# A Nanobody at the Arginine-Rich Face of a MarR Regulator

Let's begin with an arginine. It projects from a helix crowded with other arginines, and two loops of our nanobody reach it at once. It belongs to our target, a DNA-binding MarR family transcriptional regulator from Actinomycetes.

Here is the target: MISAADLPAPGIVDPGADPATEAWQRIRAIAHNPAAMAAFHRLVHDTGLPLAALRALLVLPVDEAIPMRDLARRLRCDTSYVTSLVDTLEKHGLASRQAHATDRRIKVIVLTPTGRRMARRAQIADNTPPEVFAQLTAREVTALRDLLRKIGAETA

And here is the starting nanobody: QWQLVESGGGLVQAGGSLRLSCTASGFTVSGHSMGWYRQTAGNEREWVAFILEGGDPVFADSVKGRFTISRDNAKNTVYLQMNSLKPEDTAVYYCAADDDGGVDFDGYIKTYWGQGTPVTVSS

The predicted pose of the binder on its target:
Amino acid sequence: MISAADLPAPGIVDPGADPATEAWQRIRAIAHNPAAMAAFHRLVHDTGLPLAALRALLVLPVDEAIPMRDLARRLRCDTSYVTSLVDTLEKHGLASRQAHATDRRIKVIVLTPTGRRMARRAQIADNTPPEVFAQLTAREVTALRDLLRKIGAETA
Amino acid sequence: QWQLVESGGGLVQAGGSLRLSCTASGFTVSGHSMGWYRQTAGNEREWVAFILEGGDPVFADSVKGRFTISRDNAKNTVYLQMNSLKPEDTAVYYCAADDDGGVDFDGYIKTYWGQGTPVTVSS
């Protein structure tokens, strides 16, 4: 019988693996660590807003209205999910349904001034590097960024 | 230097209309989220209506259907058309413009304010 102590931990790192395998394992371990989202979770705690509301603010445009169906398309989900998401944002005063300027039958979603401020806070929290990056010098951070650029991840 | 100058406030009977104007200098109104807050004595300013950078409006629930907001880029001016006015609309109305790249006490959005224009709606 294999005890739980004999099983590898999820997301393990094998220092005996070749360098590319080990590097991949370490990237994955950092990304899956709950600490990677610490700044975002702190924002959830400080504001008392539901996690779903703050995550929704990351996908809404801050400077324009968006029709409900276009938001559903952007999120690759059905309109009932978008409706629930928008209901949550309206409940907390972060967004508002408005009639489209040229066709009153079309509903658009617009961030309120409160919602725009919160969306900016959420963006900053979402883009805050995990604390483990503080172990690197500025030169090492730059080198890491350059290596990640080289392997072709499209981030824009 | 960014400046906002409001005009158009005054005294009006309930059910009446007023149009507030906000003329900007030092920046173009089309490049920023702009709009109106209002304040009653002893209370915090509350947002009323904004026009987003892209031209889309947003309204507080208390004024939806009664107020409209528009932008005249040639005059660098934002207008608040207030119809079907109620005594509870009585307040000092402030034009506001948000600078998304500015720094203020929260470090994310700096808001520039006009001087305020009083509106009184009598019953």

Every structure and outcome here is computed, and none comes from an experiment. Numbering runs sequentially along each chain, without an antibody scheme.

That arginine is the target's Arg116, and its helix also carries Arg117, Arg120 and Arg121. The binder's CDR3 loop faces this helix, while CDR2 covers the target's acidic loop at Asp63 and a strand at Val110. Each mutant makes its swaps in the running best, which for now is the starting nanobody.

## The helix and the acidic loop

We start with Asp98→Phe/Ile109→Trp in CDR3. Asp98 forms salt bridges with the target's Arg116 and Arg117, and Ile109 rests against Arg117. From the prediction, it seems that this mutant binds far less strongly than the running best. No reliable pose emerges. Lost charge pairing and added bulk are both plausible causes.

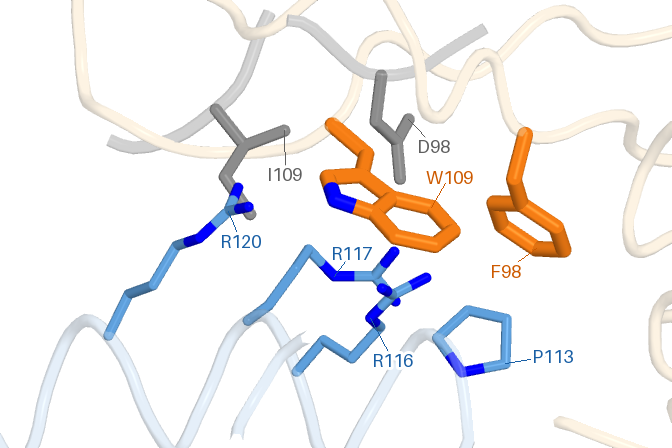
Asp98→Phe/Ile109→Trp beside target Arg116, Arg117 and Arg120, with old side chains gray, new ones orange and target residues blue. Throughout, dashed lines are the polar contacts of just the one model drawn; a bond that most other predictions lack is treated as absent in the text.

Next is Ser33→Arg/Asp56→Tyr. Ser33, in CDR1, touches target Arg116, and Asp56, in CDR2, hydrogen-bonds to the backbone of target Ala65. The predicted outcome is no real change in binding, so the start stays. Arg33 bonds to the target's backbone at Leu111, and Tyr56 at Ala99 and Ala101. But Arg33 sits near the like-charged Arg116, and two CDR3 salt bridges disappear, so gains and losses may cancel.

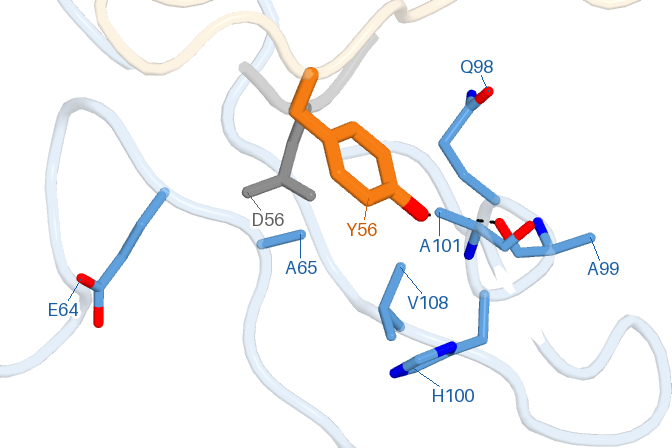
Asp56→Tyr with target Ala65, Ala99, Ala101 and Val108.

Now take Asp56→Ile/Val58→Leu, replacing that same aspartate and a CDR2 valine that lies against target Val110. Introducing the pair sharply lowers predicted affinity. The model cannot place this binder with confidence. Isoleucine's side chain cannot make the aspartate's hydrogen bond, which may matter, though the swaps are not separated here.

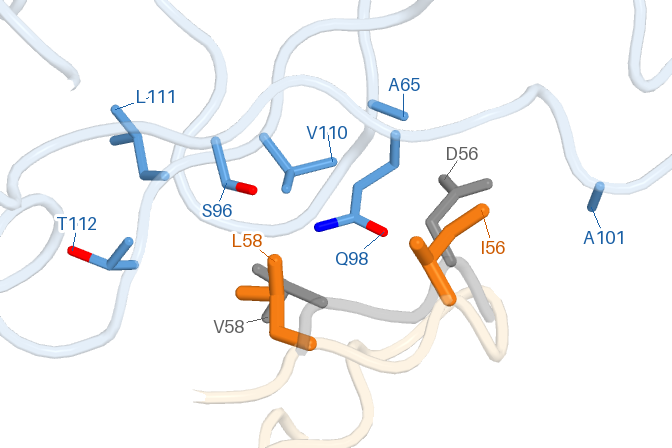
Asp56→Ile/Val58→Leu near target Ala65, Gln98 and Val110.

Gly54→Ser/Tyr108→Glu involves both CDR2 and CDR3. Gly54 shares a backbone hydrogen bond with target Asp63, and Tyr108 leans on target Arg121. Bearing these swaps, the binder is predicted to bind far more strongly, and it becomes the running best. Ser54 keeps the bond, adds another to the Asp63 backbone and contacts target Glu64. Glu108 only grazes Arg117 and Arg121, though its charge may suit that positive helix. Either swap could be responsible.

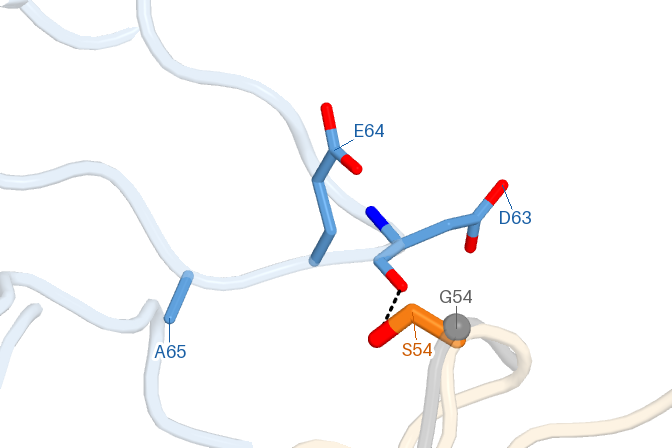
Gly54→Ser beside target Asp63, Glu64 and Ala65.

## CDR2 and the target's strands

Val58→Gln changes only the residue resting on target Val110. Given this swap, the mutant is expected to fall far short of the running best. It has no dependable pose, but a polar amide is probably a poor partner for the target's nonpolar valine.

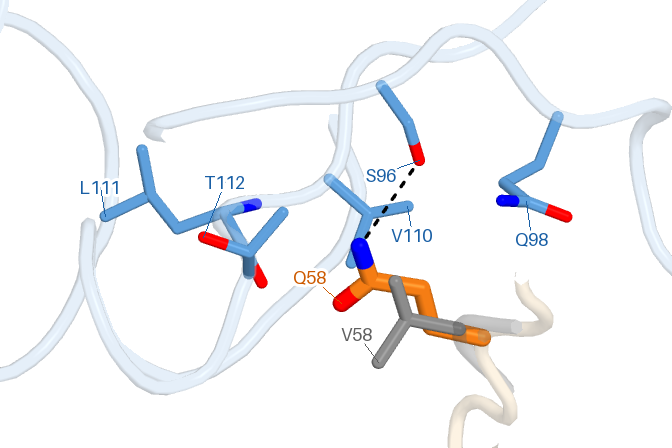
Val58→Gln facing target Gln98, Val110 and Thr112.

Asp56→His again replaces the side chain bonded to target Ala65. The model says this weakens the interface. His56 still touches Ala65 but bonds to the backbone of target Ala101 instead. Meanwhile, binder Leu52 leaves target Val110, and binder Lys64 loses its bond to target Ser96. Accommodating the ring may shift the neighboring contacts.

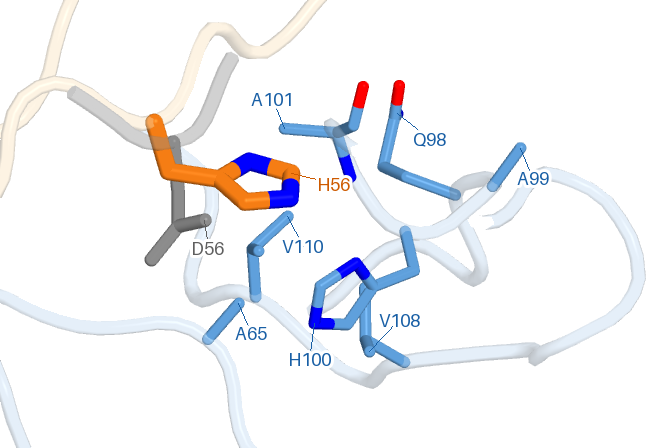
Asp56→His among target Ala65, Ala101 and Val110.

Consider Ser33→Tyr/Leu52→Lys. Ser33 now only brushes target Arg116, while Leu52 nestles among the target's Asp63, Glu64 and Val110. This mutant seems, in the model, to bind much less strongly than the running best, and its placement is uncertain. Lysine may sacrifice useful nonpolar packing, or tyrosine may crowd the helix.

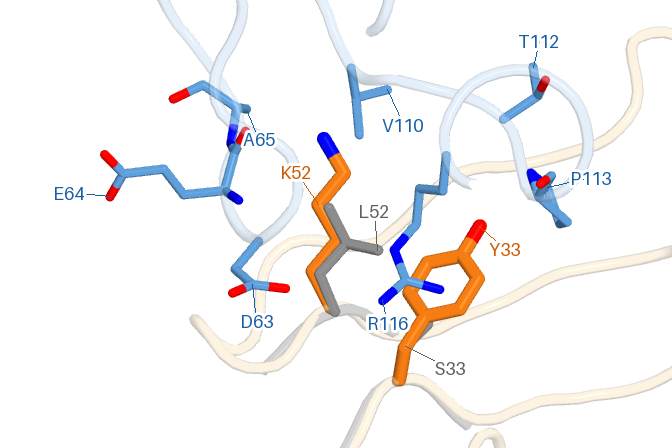
Ser33→Tyr/Leu52→Lys laid onto the earlier design's pose, near target Asp63, Glu64, Val110 and Arg116.

Ser54→Gly/Val58→Leu changes the serine bonded to target Asp63 and the valine on target Val110. The computed outcome is a large loss of binding, with no trustworthy pose. Glycine gives up the serine's side-chain contacts and makes a loop more flexible, a plausible explanation that this pair cannot prove.

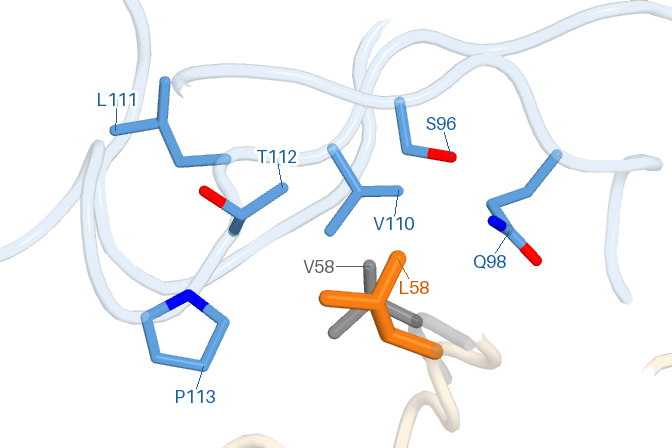
Val58→Leu near target Gln98, Val110 and Thr112.

Then comes Glu53→Asn/Val58→Ser. Glu53, in CDR2, sits against the like-charged target Asp63, and Val58 still meets target Val110. Introducing these swaps lowers the modelled affinity. Asn53 stays against Asp63, and Ser58 touches the target's Gln98 and Val110. Removing a repulsion ought to help, so the small, polar serine is the likelier liability.

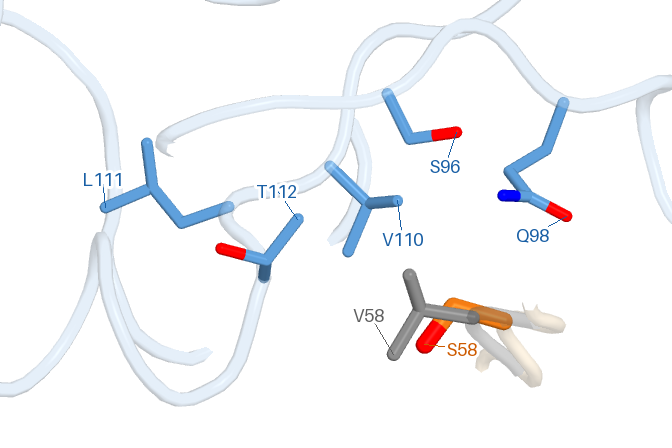
Val58→Ser opposite target Gln98 and Val110.

In Val58→Leu/Gly107→Gln, the valine on target Val110 changes along with a CDR3 glycine that skims target Arg120 and Ile124. With both swaps, the binder is predicted to bind more strongly, and we carry them forward. Leu58 spans the target's Gln98 and Val110, the backbone of Gln107 bonds to Arg120, and other CDR3 residues gain helix contacts, although a hydrogen bond and a salt bridge go elsewhere. Leucine can evidently fit, which points suspicion at its partners in the earlier pairs.

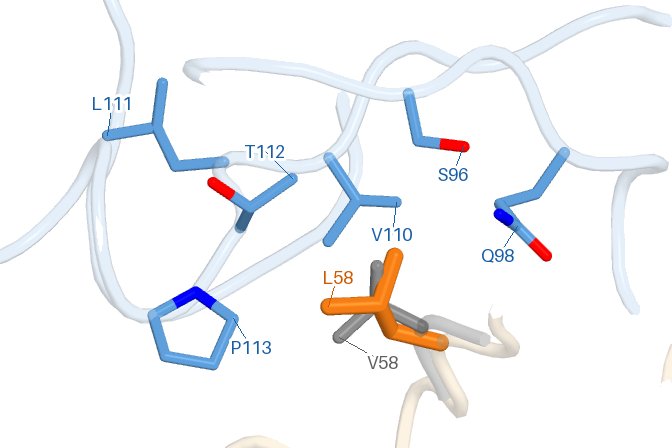
Val58→Leu with target Ser96, Gln98 and Val110.

## CDR3 along the helix, and CDR2 beside it

Now try Phe59→Gln/Phe105→Ile. The backbone of Phe59 bonds to target Gln98, and Phe105, in CDR3, lies on target Arg120 and Gln123. This mutant is expected to roughly equal the running best, which we keep. Gln59 preserves the bond, as a backbone contact allows, and Ile105 retains Gln123. Neither ring appears essential.

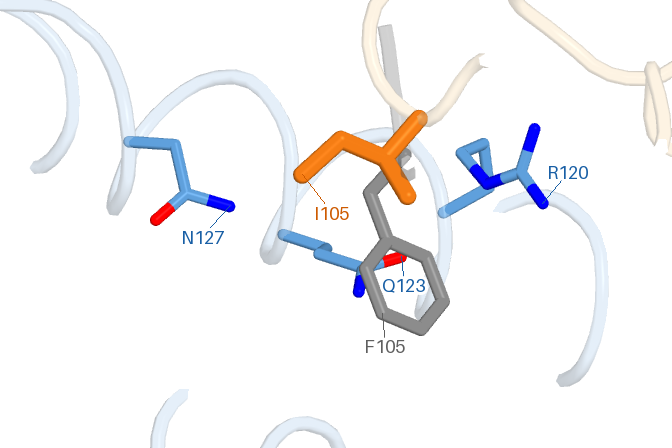
Phe105→Ile beside target Arg120, Gln123 and Asn127.

Leu52→Arg/Gln107→Val alters the leucine among target Asp63, Glu64 and Val110, and the glutamine whose backbone meets target Arg120. The model says the pair greatly weakens the interface. Val107 keeps its backbone bond, but Arg52 touches only Asp63, and binder Ser54 loses both bonds to that residue. The long, charged side chain probably unseats CDR2.

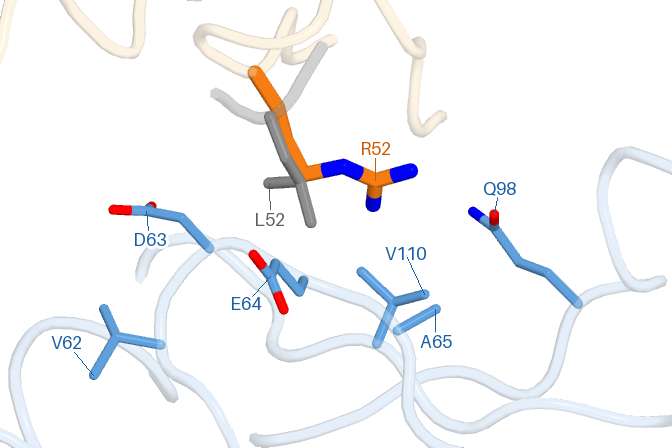
Leu52→Arg near target Asp63, Glu64 and Val110.

With Ser54→Tyr/Leu58→Phe, we change the serine on the target's Asp63 and Glu64, and the leucine on its Gln98 and Val110. The prediction suggests far weaker binding than the running best. No convincing pose remains, perhaps because one or both rings need more room than these sites offer.

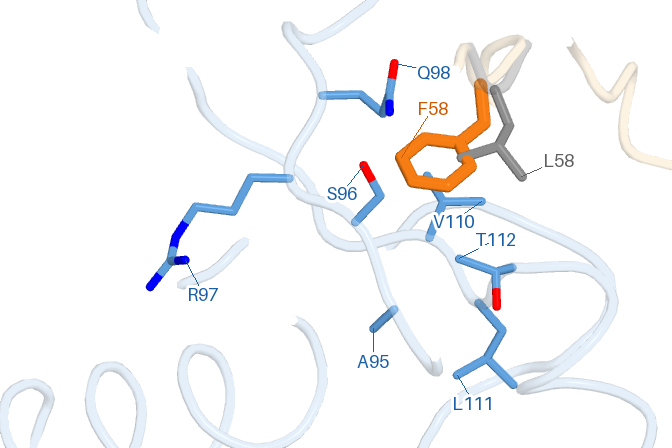
Leu58→Phe laid onto the earlier design's pose, by target Gln98, Val110 and Thr112.

Ile109→Trp now comes alone, at a CDR3 position lying against the target's Arg116, Arg117 and Arg120. Introducing it lowers predicted affinity steeply. Tryptophan touches the same arginines, yet the surrounding contacts rearrange. Some salt bridges form, while binder Ser33 and Gln107 lose their bonds to Arg116 and Arg120, respectively. The large ring may disturb how the loops sit on the helix.

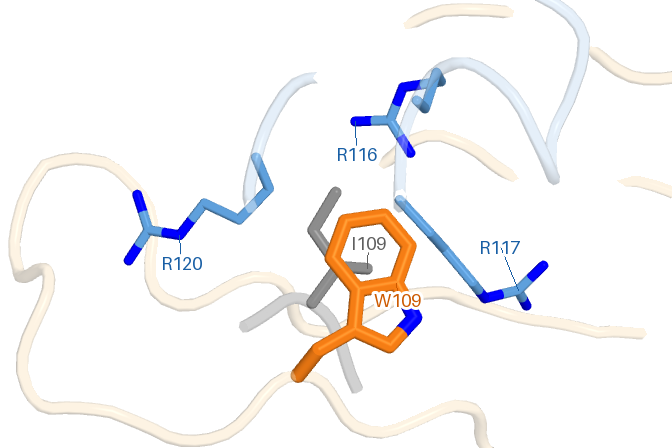
Ile109→Trp against target Arg116, Arg117 and Arg120.

Phe105→Ser/Gln107→Gly replaces the ring on target Arg120 and Gln123, and the residue whose backbone bonds to Arg120. Bearing these swaps, the binder has about the same predicted strength, and the running best stands. Neither new residue holds a steady target contact. These positions may contribute little, or a regained salt bridge from binder Asp98 to target Arg117 may compensate.

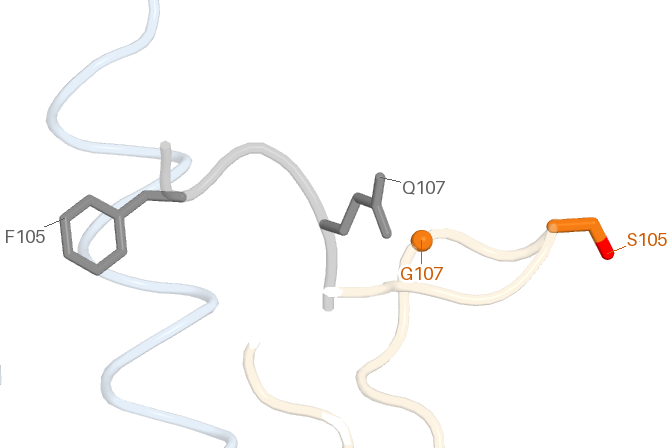
Phe105→Ser/Gln107→Gly, with the old binder laid onto the new pose and no target residue close enough to draw.

Staying in CDR3, we have Gly102→Tyr/Gln107→Val. Gly102 scarcely reaches target Arg120, to which the Gln107 backbone bonds. Given this pair, we expect from the model that binding falls short of the running best. Both new residues make only glancing contact, and binder Glu108 loses its packing and salt bridge with target Arg121. That indirect loss may explain the result.

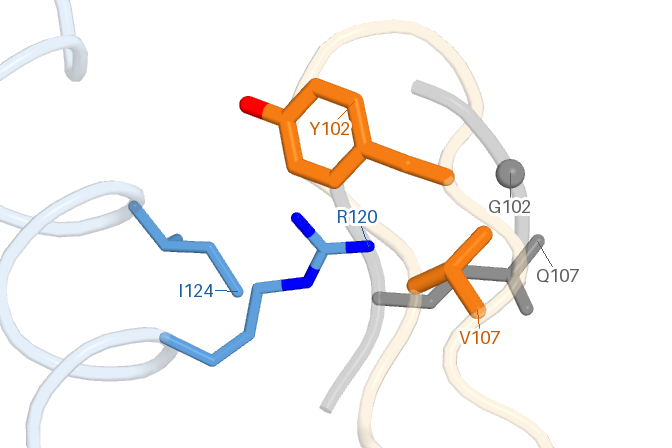
Gly102→Tyr/Gln107→Val near target Arg120 and Ile124.

## CDR2 between strand and loop

Leu58→Ile moves the branch point of the side chain on target Gln98 and Val110. The predicted outcome is essentially unchanged binding, so leucine stays. Isoleucine keeps both contacts and adds target Thr112, suggesting that either aliphatic shape suits this patch.

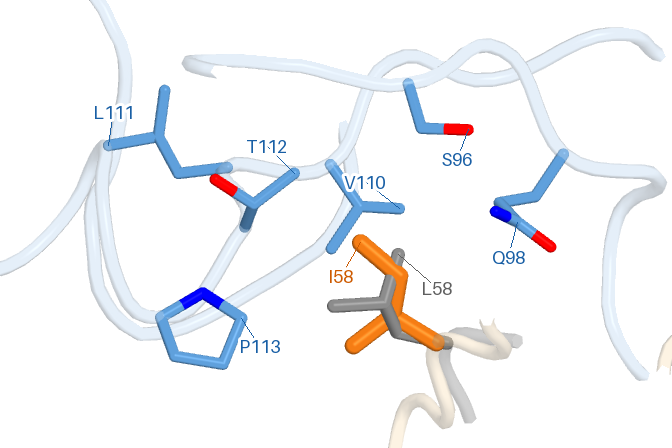
Leu58→Ile over target Gln98, Val110 and Thr112.

Glu53→Lys reverses the charge of the residue lying against target Asp63. Introducing it raises predicted affinity, and this mutant becomes the running best. Lys53 keeps the contact and forms a salt bridge with Asp63. This swap comes alone, so it earns the credit, most likely for turning repulsion into attraction.

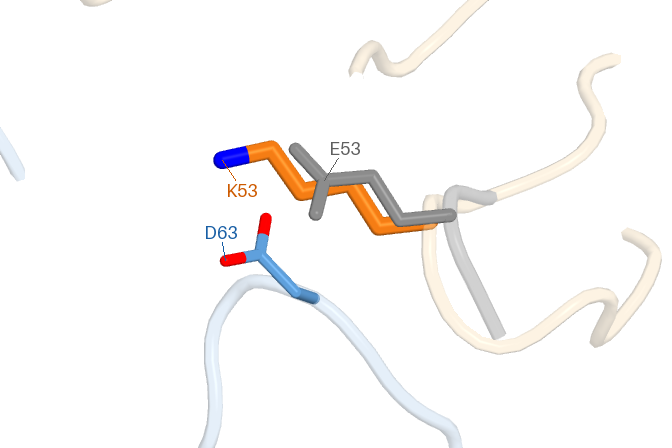
Glu53→Lys beside target Asp63.

## The whole interface

The best design in this ranked series carries Glu53→Lys/Gly54→Ser/Val58→Leu/Gly107→Gln/Tyr108→Glu. It is predicted to bind far more strongly than the start, with a confidently modelled interface.

Here is its sequence: QWQLVESGGGLVQAGGSLRLSCTASGFTVSGHSMGWYRQTAGNEREWVAFILKSGDPLFADSVKGRFTISRDNAKNTVYLQMNSLKPEDTAVYYCAADDDGGVDFDQEIKTYWGQGTPVTVSS

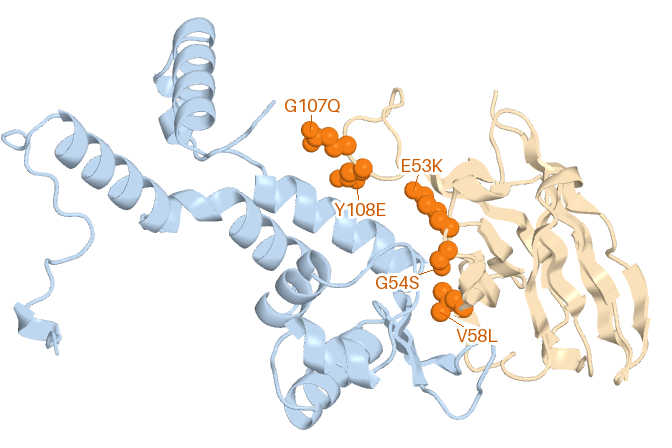
The final complex, with the target pale blue, the binder pale orange and side chains that differ from the start as orange spheres.

So what does this target want? At its acidic loop, the predictions favor a positive charge at binder position 53 and a small hydrogen-bonding residue, serine, at 54. Beside its Val110, they favor aliphatic side chains: leucine at 52, and leucine or isoleucine at 58. The binder's Trp47 and Phe50 also cover target Pro113, though no mutant tests them.

Along the helix, the favored binder pairs its Asp98 with target Arg116 and its Glu108 with target Arg121, and lays a compact Ile109 among the arginines. Binder positions 59, 105 and 107 look more forgiving.

The predictions argue against glutamine at binder position 58, histidine in place of Asp56, and tryptophan at 109. Paired swaps also warn, less directly, against rings at 54 and 58 and a positive charge at 52. Charge matching here appears to be very local: the model favors lysine at 53, but leucine right next door.